Reshaping a minibinder against a Ruegeria MarR regulator

The target, a MarR family winged helix-turn-helix transcriptional regulator from Ruegeria: MTPTKEETDLWIALNLSHRRVHREMEHALASAGLPPLKWYDVLWAIEMAGAGGVRASKLKDWLLFEQSSLSRVLRSLIERGLVSESVCDVDKRAKTLKVTTEGAELRLKMWRIYGEQIHLHMKKVTDIESSGALLHALRSLLTQDEPIIRGSEK

The starting binder, 63 residues long: MSREDRELVDLAFKLAQFAFQAGSDDALEFLRELVEQAKRRGSAAYERMADFLARVEEERRRR

The two are predicted to dock like this:
Amino acid sequence: MTPTKEETDLWIALNLSHRRVHREMEHALASAGLPPLKWYDVLWAIEMAGAGGVRASKLKDWLLFEQSSLSRVLRSLIERGLVSESVCDVDKRAKTLKVTTEGAELRLKMWRIYGEQIHLHMKKVTDIESSGALLHALRSLLTQDEPIIRGSEK
Amino acid sequence: MSREDRELVDLAFKLAQFAFQAGSDDALEFLRELVEQAKRRGSAAYERMADFLARVEEERRRR
Repeated sequence: MTPTKEETDLWIALNLSHRRVHREMEHALASAGLPPLKWYDVLWAIEMAGAGGVRASKLKDWLLFEQSSLSRVLRSLIERGLVSESVCDVDKRAKTLKVTTEGAELRLKMWRIYGEQIHLHMKKVTDIESSGALLHALRSLLTQDEPIIRGSEK
Repeated sequence: MSREDRELVDLAFKLAQFAFQAGSDDALEFLRELVEQAKRRGSAAYERMADFLARVEEERRRR
């Protein structure tokens, strides 16, 4: 099977536009002296686990990172005082991760730039009359659509 | 947890992040759809995705 010209054109546009936009977002963060987006995801995950914190093993279940990549990010966050480790009172071998005041402040600074970049790049797309149809089409790539065969397939 | 289940959790995490941070109604609605699909399919991802949804809905009501 060979992809059609239209399928190829859509793939090229999707791939290149995502790479460029993602690179521009990372550049904006770096230009402000802020860490890459992977750090944002880890900080947000720990913060959203709540005041009790989260175990590193549970964090691995939430984030689609290679294990070595997550470990490196966590070590860097801890070394910089953005995340703290504490020993669990019940199980002294378990360590609970919490975002520090400095980590929460950094995440909010990152969000302001991250959110501005989303607006800057996506406004061009949402200004197009058919952007709703585009959104639905892109979402179909994110999930395995169940066909219209719910109990009616034969 | 299968790779497919892990990918669903990651997608739900990102939708929750933007429903929370940007106040995106569309992300919240899509997250609700994914949680319902995960429940219907009996996916191992369901409980974590439902936790993300519950946290986001609670936080948005407090705003």

The site is mostly helical. The binder's first helix lies against the target's Tyr40, Asp41, Trp44 and Leu64 and reaches Arg107, Trp111 and Tyr114. Its second helix touches target Arg139, and its third meets Met48, Asp61 and Trp62. All structures and effects on binding here come from computation, not experiment. Each variant is compared with the reference, the best design up to that point.

Problem. How does the starting design fare with E7L, F13Y, R40K and F52R?

Solution. It ranks worse, and the model cannot place it reliably. In the reference, binder Phe13 sits against target Asp41, Trp44, Ala45 and Leu63, and Phe52 against Trp62, while Glu7 and Arg40 only graze the target. Adding a hydroxyl or charge at those aromatic contacts may be costly, but no change is isolated.

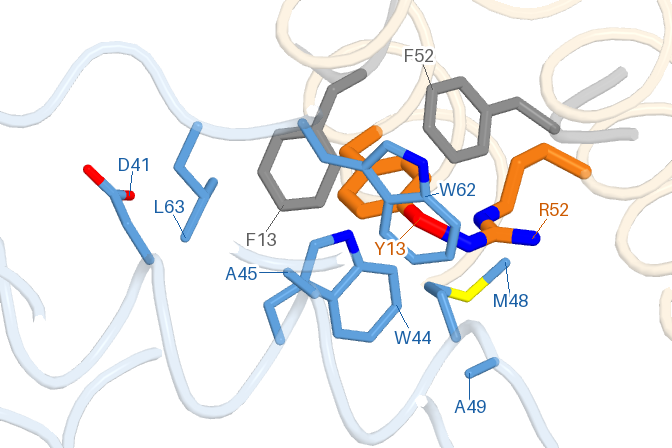
F13Y and F52R near target Trp44, Trp62 and Leu63, with old side chains gray, new ones orange and target residues blue. Each close-up shows one of several predicted models, with close polar atoms joined by dashes; some don't hold up in repeat predictions, and the text doesn't count them.

Problem. What follows from A22S with R55K?

Solution. The variant ranks about the same and is not kept. Binder Ser22 touches target Trp111 as alanine does. In the third helix, Lys55 stays against target Met48 but lacks arginine's hydrogen bonds to the backbone of Met48 and Ala49, suggesting that these add little.

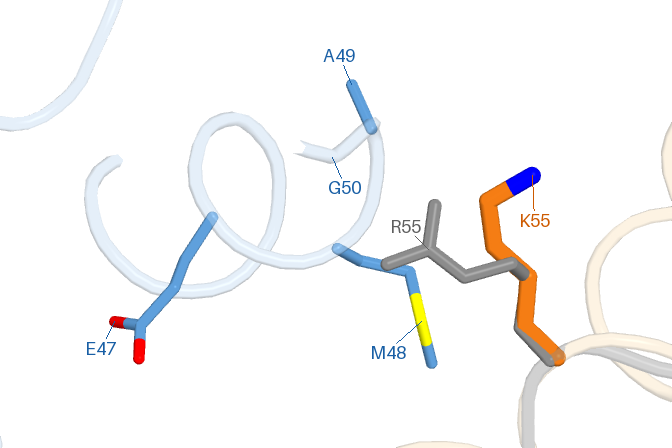
R55K beside target Met48 and Ala49.

Problem. What do V9E and F18Y do in the first helix?

Solution. The predicted effect is strongly negative, with no dependable binding arrangement. Binder Phe18 ordinarily rests among target Trp111, Tyr114 and Ile118, where a hydroxyl may not fit. Position 9 brushes target Asp61, which could repel a glutamate. Either or both could be responsible.

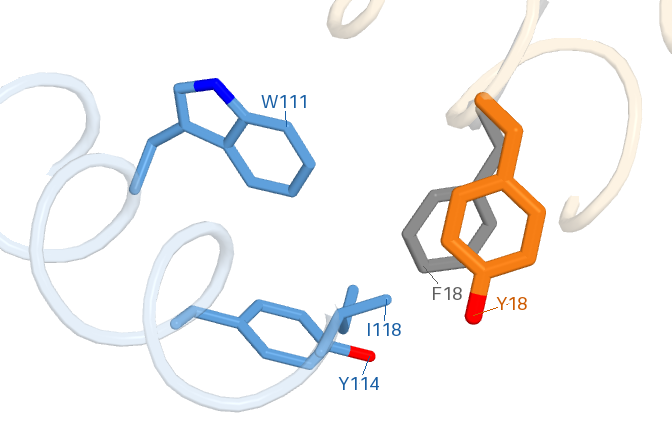
F18Y with target Trp111, Tyr114 and Ile118.

Problem. Does E7I alter the ranking?

Solution. The variant scores level with the reference, which stays. Binder Glu7 only skims target Leu64, and isoleucine finds no lasting contact, so this position seems peripheral.

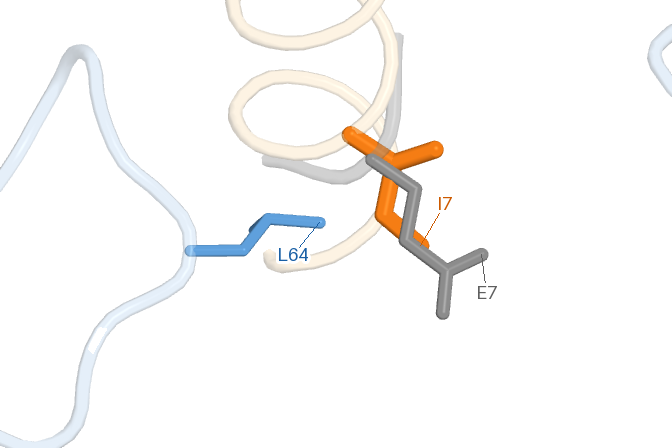
E7I near target Leu64.

Problem. How do K14N and R48E fare together?

Solution. Predicted binding is essentially unchanged, and neither is kept. Binder Asn14 gives up lysine's salt bridge to target Asp41. Glu48 trades arginine's bridge to target Asp61 for one to Lys58 and a hydrogen bond to Trp62, but sits near Asp61's like charge. Gains and losses may cancel.

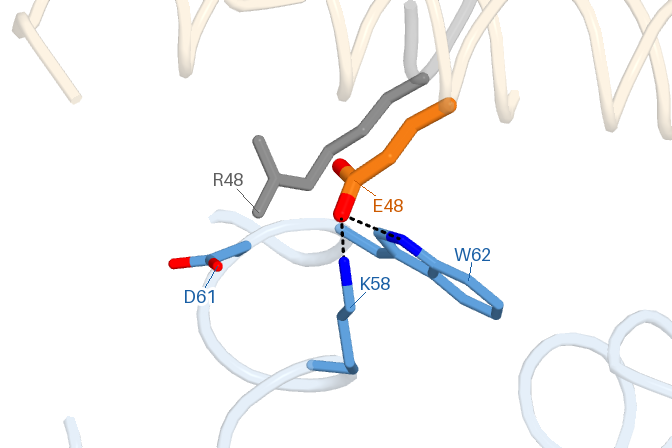
R48E among target Lys58, Asp61 and Trp62.

Problem. What about K14I alone?

Solution. It ranks about the same, leaving the reference in place. Target Asp41 loses both its salt bridge with binder Lys14 and its hydrogen bond with binder Gln17. Neither appears essential in this design.

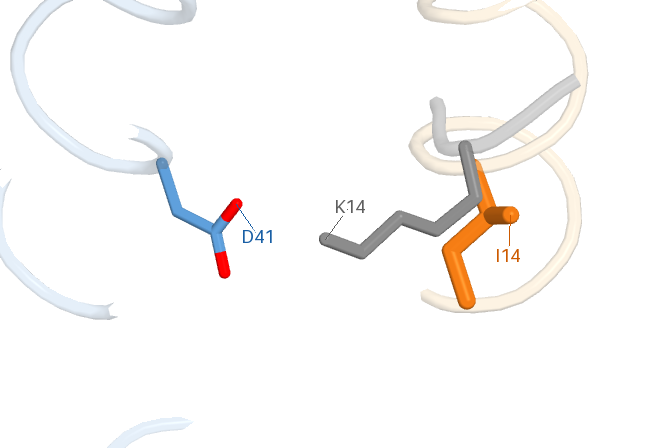
K14I near target Asp41.

Problem. What is the effect of Q17R, in the first helix?

Solution. The variant is less likely to bind, by the model, which finds no convincing placement. Binder Gln17 fits against target Tyr40 and Trp44 while hydrogen bonding to Asp41. Since the previous variant tolerates losing that bond, the likelier trouble is fitting a longer, charged side chain beside the rings.

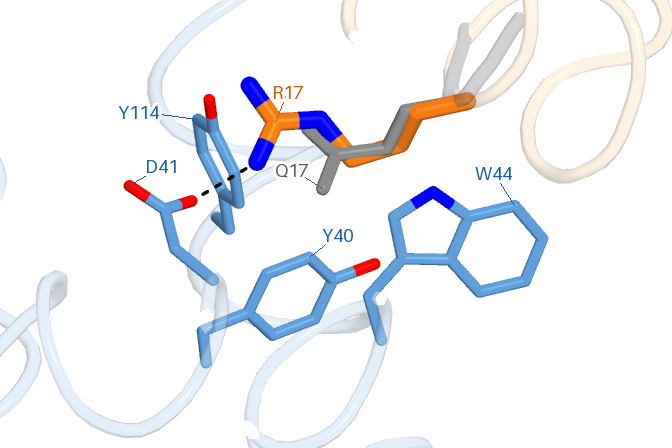
Q17R with target Tyr40, Asp41 and Trp44.

Problem. Where does V9I rank?

Solution. It ranks alongside the reference and is set aside. Binder Ile9 rests on target Trp62, which valine scarcely reaches. Elsewhere, binder Phe52 gains contact with target Met48 while Phe20 loses it, for no clear net benefit.

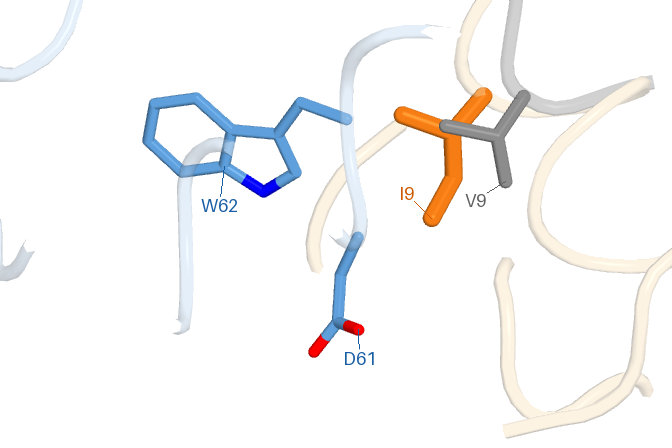
V9I beside target Asp61 and Trp62.

Problem. How does F18M compare?

Solution. It is predicted to bind more tightly and becomes the reference. Binder Met18 touches only Tyr114 of the target's Trp111, Tyr114 and Ile118 cluster, so local contacts do not explain the gain. A flexible, nonpolar chain may let the helices settle differently: binder Leu34 now meets target Thr143, Val56 meets Trp44, and Arg63 forms a salt bridge with Glu47.

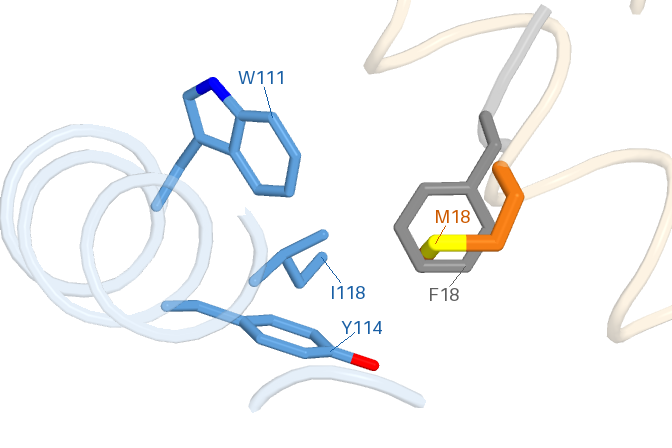
F18M with target Trp111, Tyr114 and Ile118.

Problem. What happens with Q17I, Q21F, A27Y and R63Y?

Solution. The variant scores far below the reference, and its position on the target is uncertain. The new side chains cannot reproduce binder Gln17's hydrogen bond to target Asp41, Gln21's bonds to Tyr40 and Arg107, or Arg63's salt bridge to Glu47. Tyr27 also adds bulk near target Arg139. Lost polar pairing and crowding are both plausible causes.

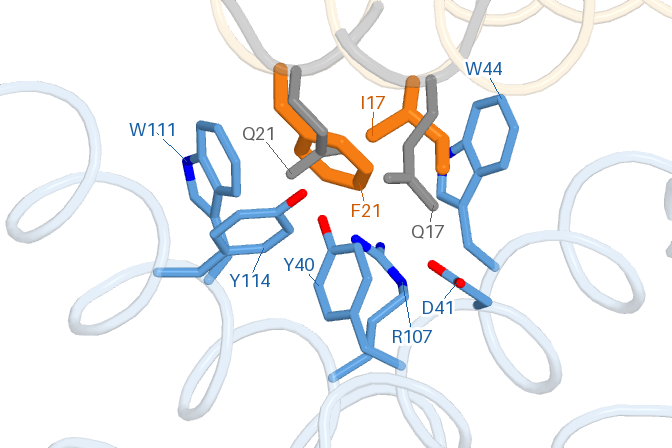
Q21F and Q17I near target Tyr40, Asp41, Arg107 and Trp111.

Problem. What does F20W do in the first helix?

Solution. The predicted effect is positive, and the change is carried forward. Binder Trp20 lies on target Trp44 and Met48, as phenylalanine does, and its broader ring probably covers this nonpolar patch more fully. Binder Asp10 and Phe13 also reach target Phe65, though some contacts from the other helices lapse.

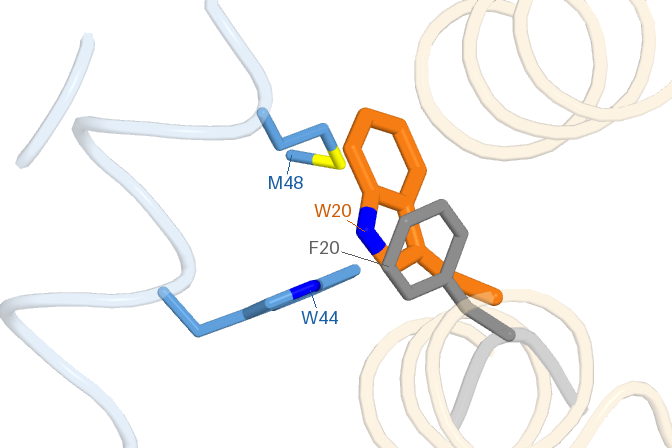
F20W against target Trp44 and Met48.

Problem. How does the pair Q21N and R48I fare?

Solution. It ranks better, and both changes enter the reference. Binder Asn21 retains the hydrogen bonds to target Tyr40 and Arg107 and the contact with Trp111, using a shorter chain. Ile48 still touches target Asp61 but gives up the salt bridge and a backbone hydrogen bond. Binder Met18 now reaches Trp111, hinting at a closer fit, though the credit cannot be divided.

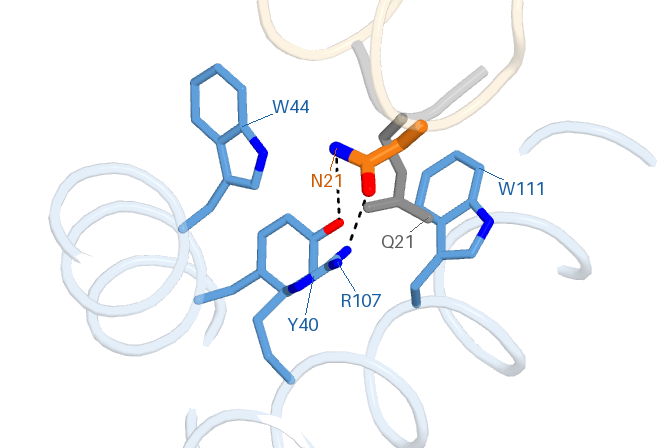
Q21N among target Tyr40, Arg107 and Trp111.

Problem. What comes of D10R, K14R, D26E and Q37A?

Solution. The variant scores above the reference and replaces it. Binder Arg10 adds a hydrogen bond to the backbone of target Leu64. Arg14 makes a salt bridge with Asp41, which Lys14 by now hardly reaches. In the second helix, Glu26 only grazes target Arg139, and position 37 has no stable contact before or after. The arginines offer the likeliest explanation, but neither is tested alone.

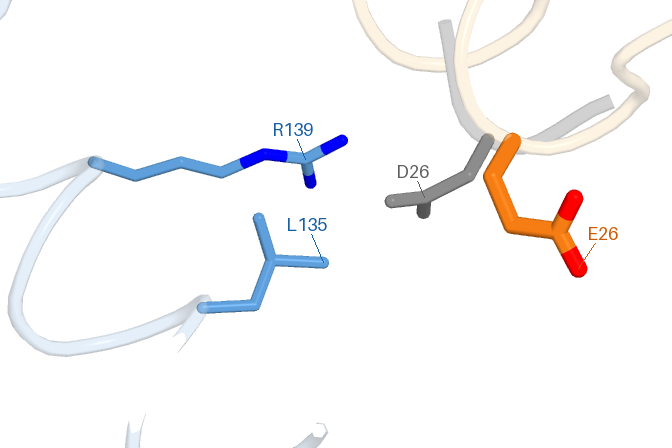
D26E near target Leu135 and Arg139.

Problem. What is the effect of W20E?

Solution. The variant is predicted to bind far more weakly. Binder Glu20 still touches target Trp44 and even hydrogen bonds to it, but no longer reaches Met48. A small charged group seems a poor substitute for a broad ring on this nonpolar surface.

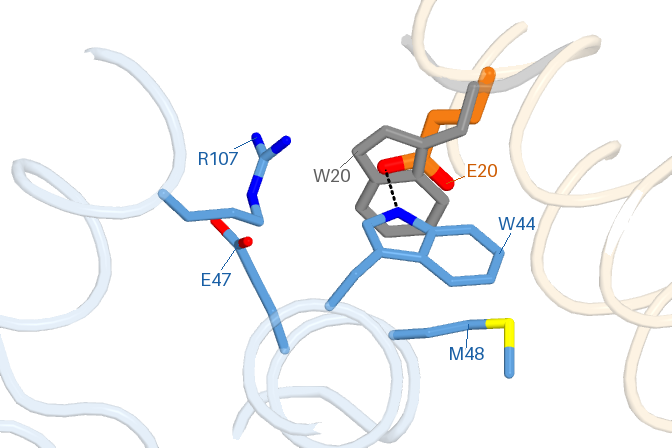
W20E with target Trp44, Glu47 and Met48.

Problem. How do R6Y, R10V, N21D and I48H compare with the reference?

Solution. The variant ranks far worse. Binder Tyr6 adds contact with target Asp61, Asp21 turns a hydrogen bond with Arg107 into a salt bridge, and His48 hydrogen bonds to Trp62. However, Val10 loses the bond to target Leu64's backbone, and binder Met18 leaves Tyr114. The cause is unresolved, but new polar contacts evidently guarantee no gain.

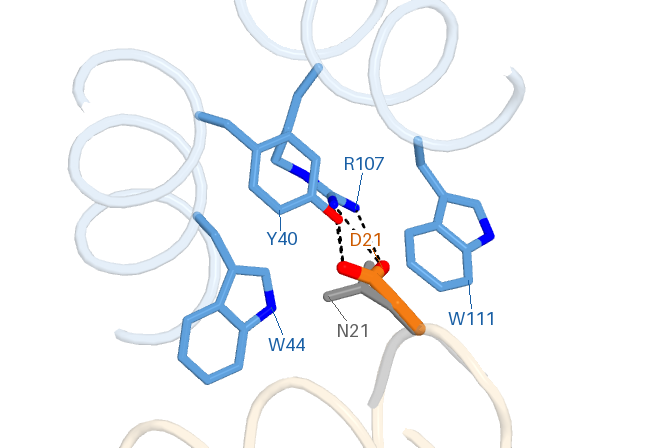
N21D among target Tyr40, Arg107 and Trp111.

Problem. What results from E4D, R10W, W20F and F52Y?

Solution. The variant is much less likely to bind, by the model. Binder position 4 remains marginal, and Tyr52 adds a hydrogen bond to target Trp62's backbone. Trp10 exchanges target Leu64 and its backbone bond for contact with Phe65, while Phe20 keeps Trp44 but loses Met48. These losses fit earlier results, although neither is isolated here.

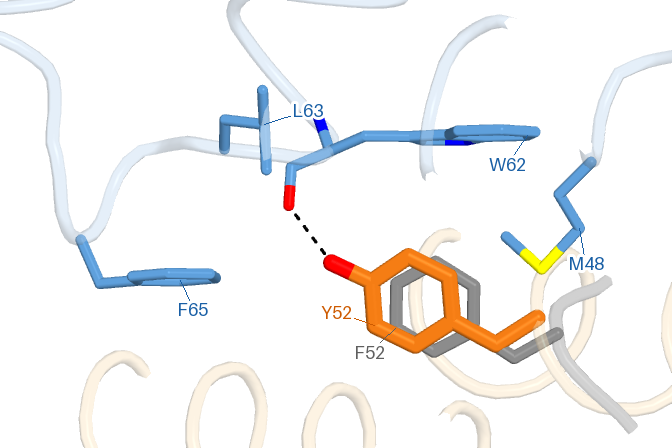
F52Y beside target Met48 and Trp62.

The best design overall carries D10R, K14R, F18M, F20W, Q21N, D26E, Q37A and R48I. It ranks far better than the start, with a confidently predicted interface.

Its sequence: MSREDRELVRLAFRLAQMAWNAGSDEALEFLRELVEAAKRRGSAAYEIMADFLARVEEERRRR

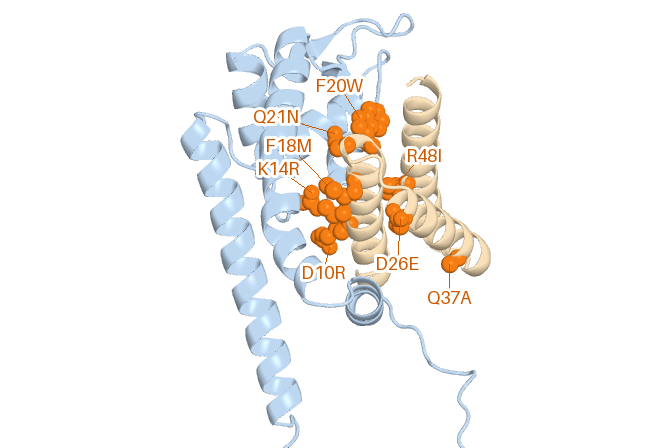
The final complex, with the target pale blue, the binder pale orange and changed side chains as orange spheres.

The predictions favor a binder whose first helix carries most of the interface. The clearest preferences are tryptophan at binder position 20, covering target Trp44 and Met48, and flexible, nonpolar methionine at 18, against Trp111, Tyr114 and Ile118. Neutral amides at 17 and 21 suit the polar groups of target Tyr40, Asp41 and Arg107. With less direct support, the model favors arginines at 10 and 14, reaching Leu64's backbone and Asp41, and phenylalanines at 13 and 52, beside Trp44 and Trp62. Binder positions 7 and 48 appear more forgiving.

The predictions argue against glutamate at binder position 20 and arginine at 17. Tyrosine at 13 or 18, phenylalanine or aspartate at 21, and replacing Arg10 also warrant caution, though these occur only in combinations. Overall, fit against the target's aromatic surfaces seems to matter more than extra salt bridges or hydrogen bonds.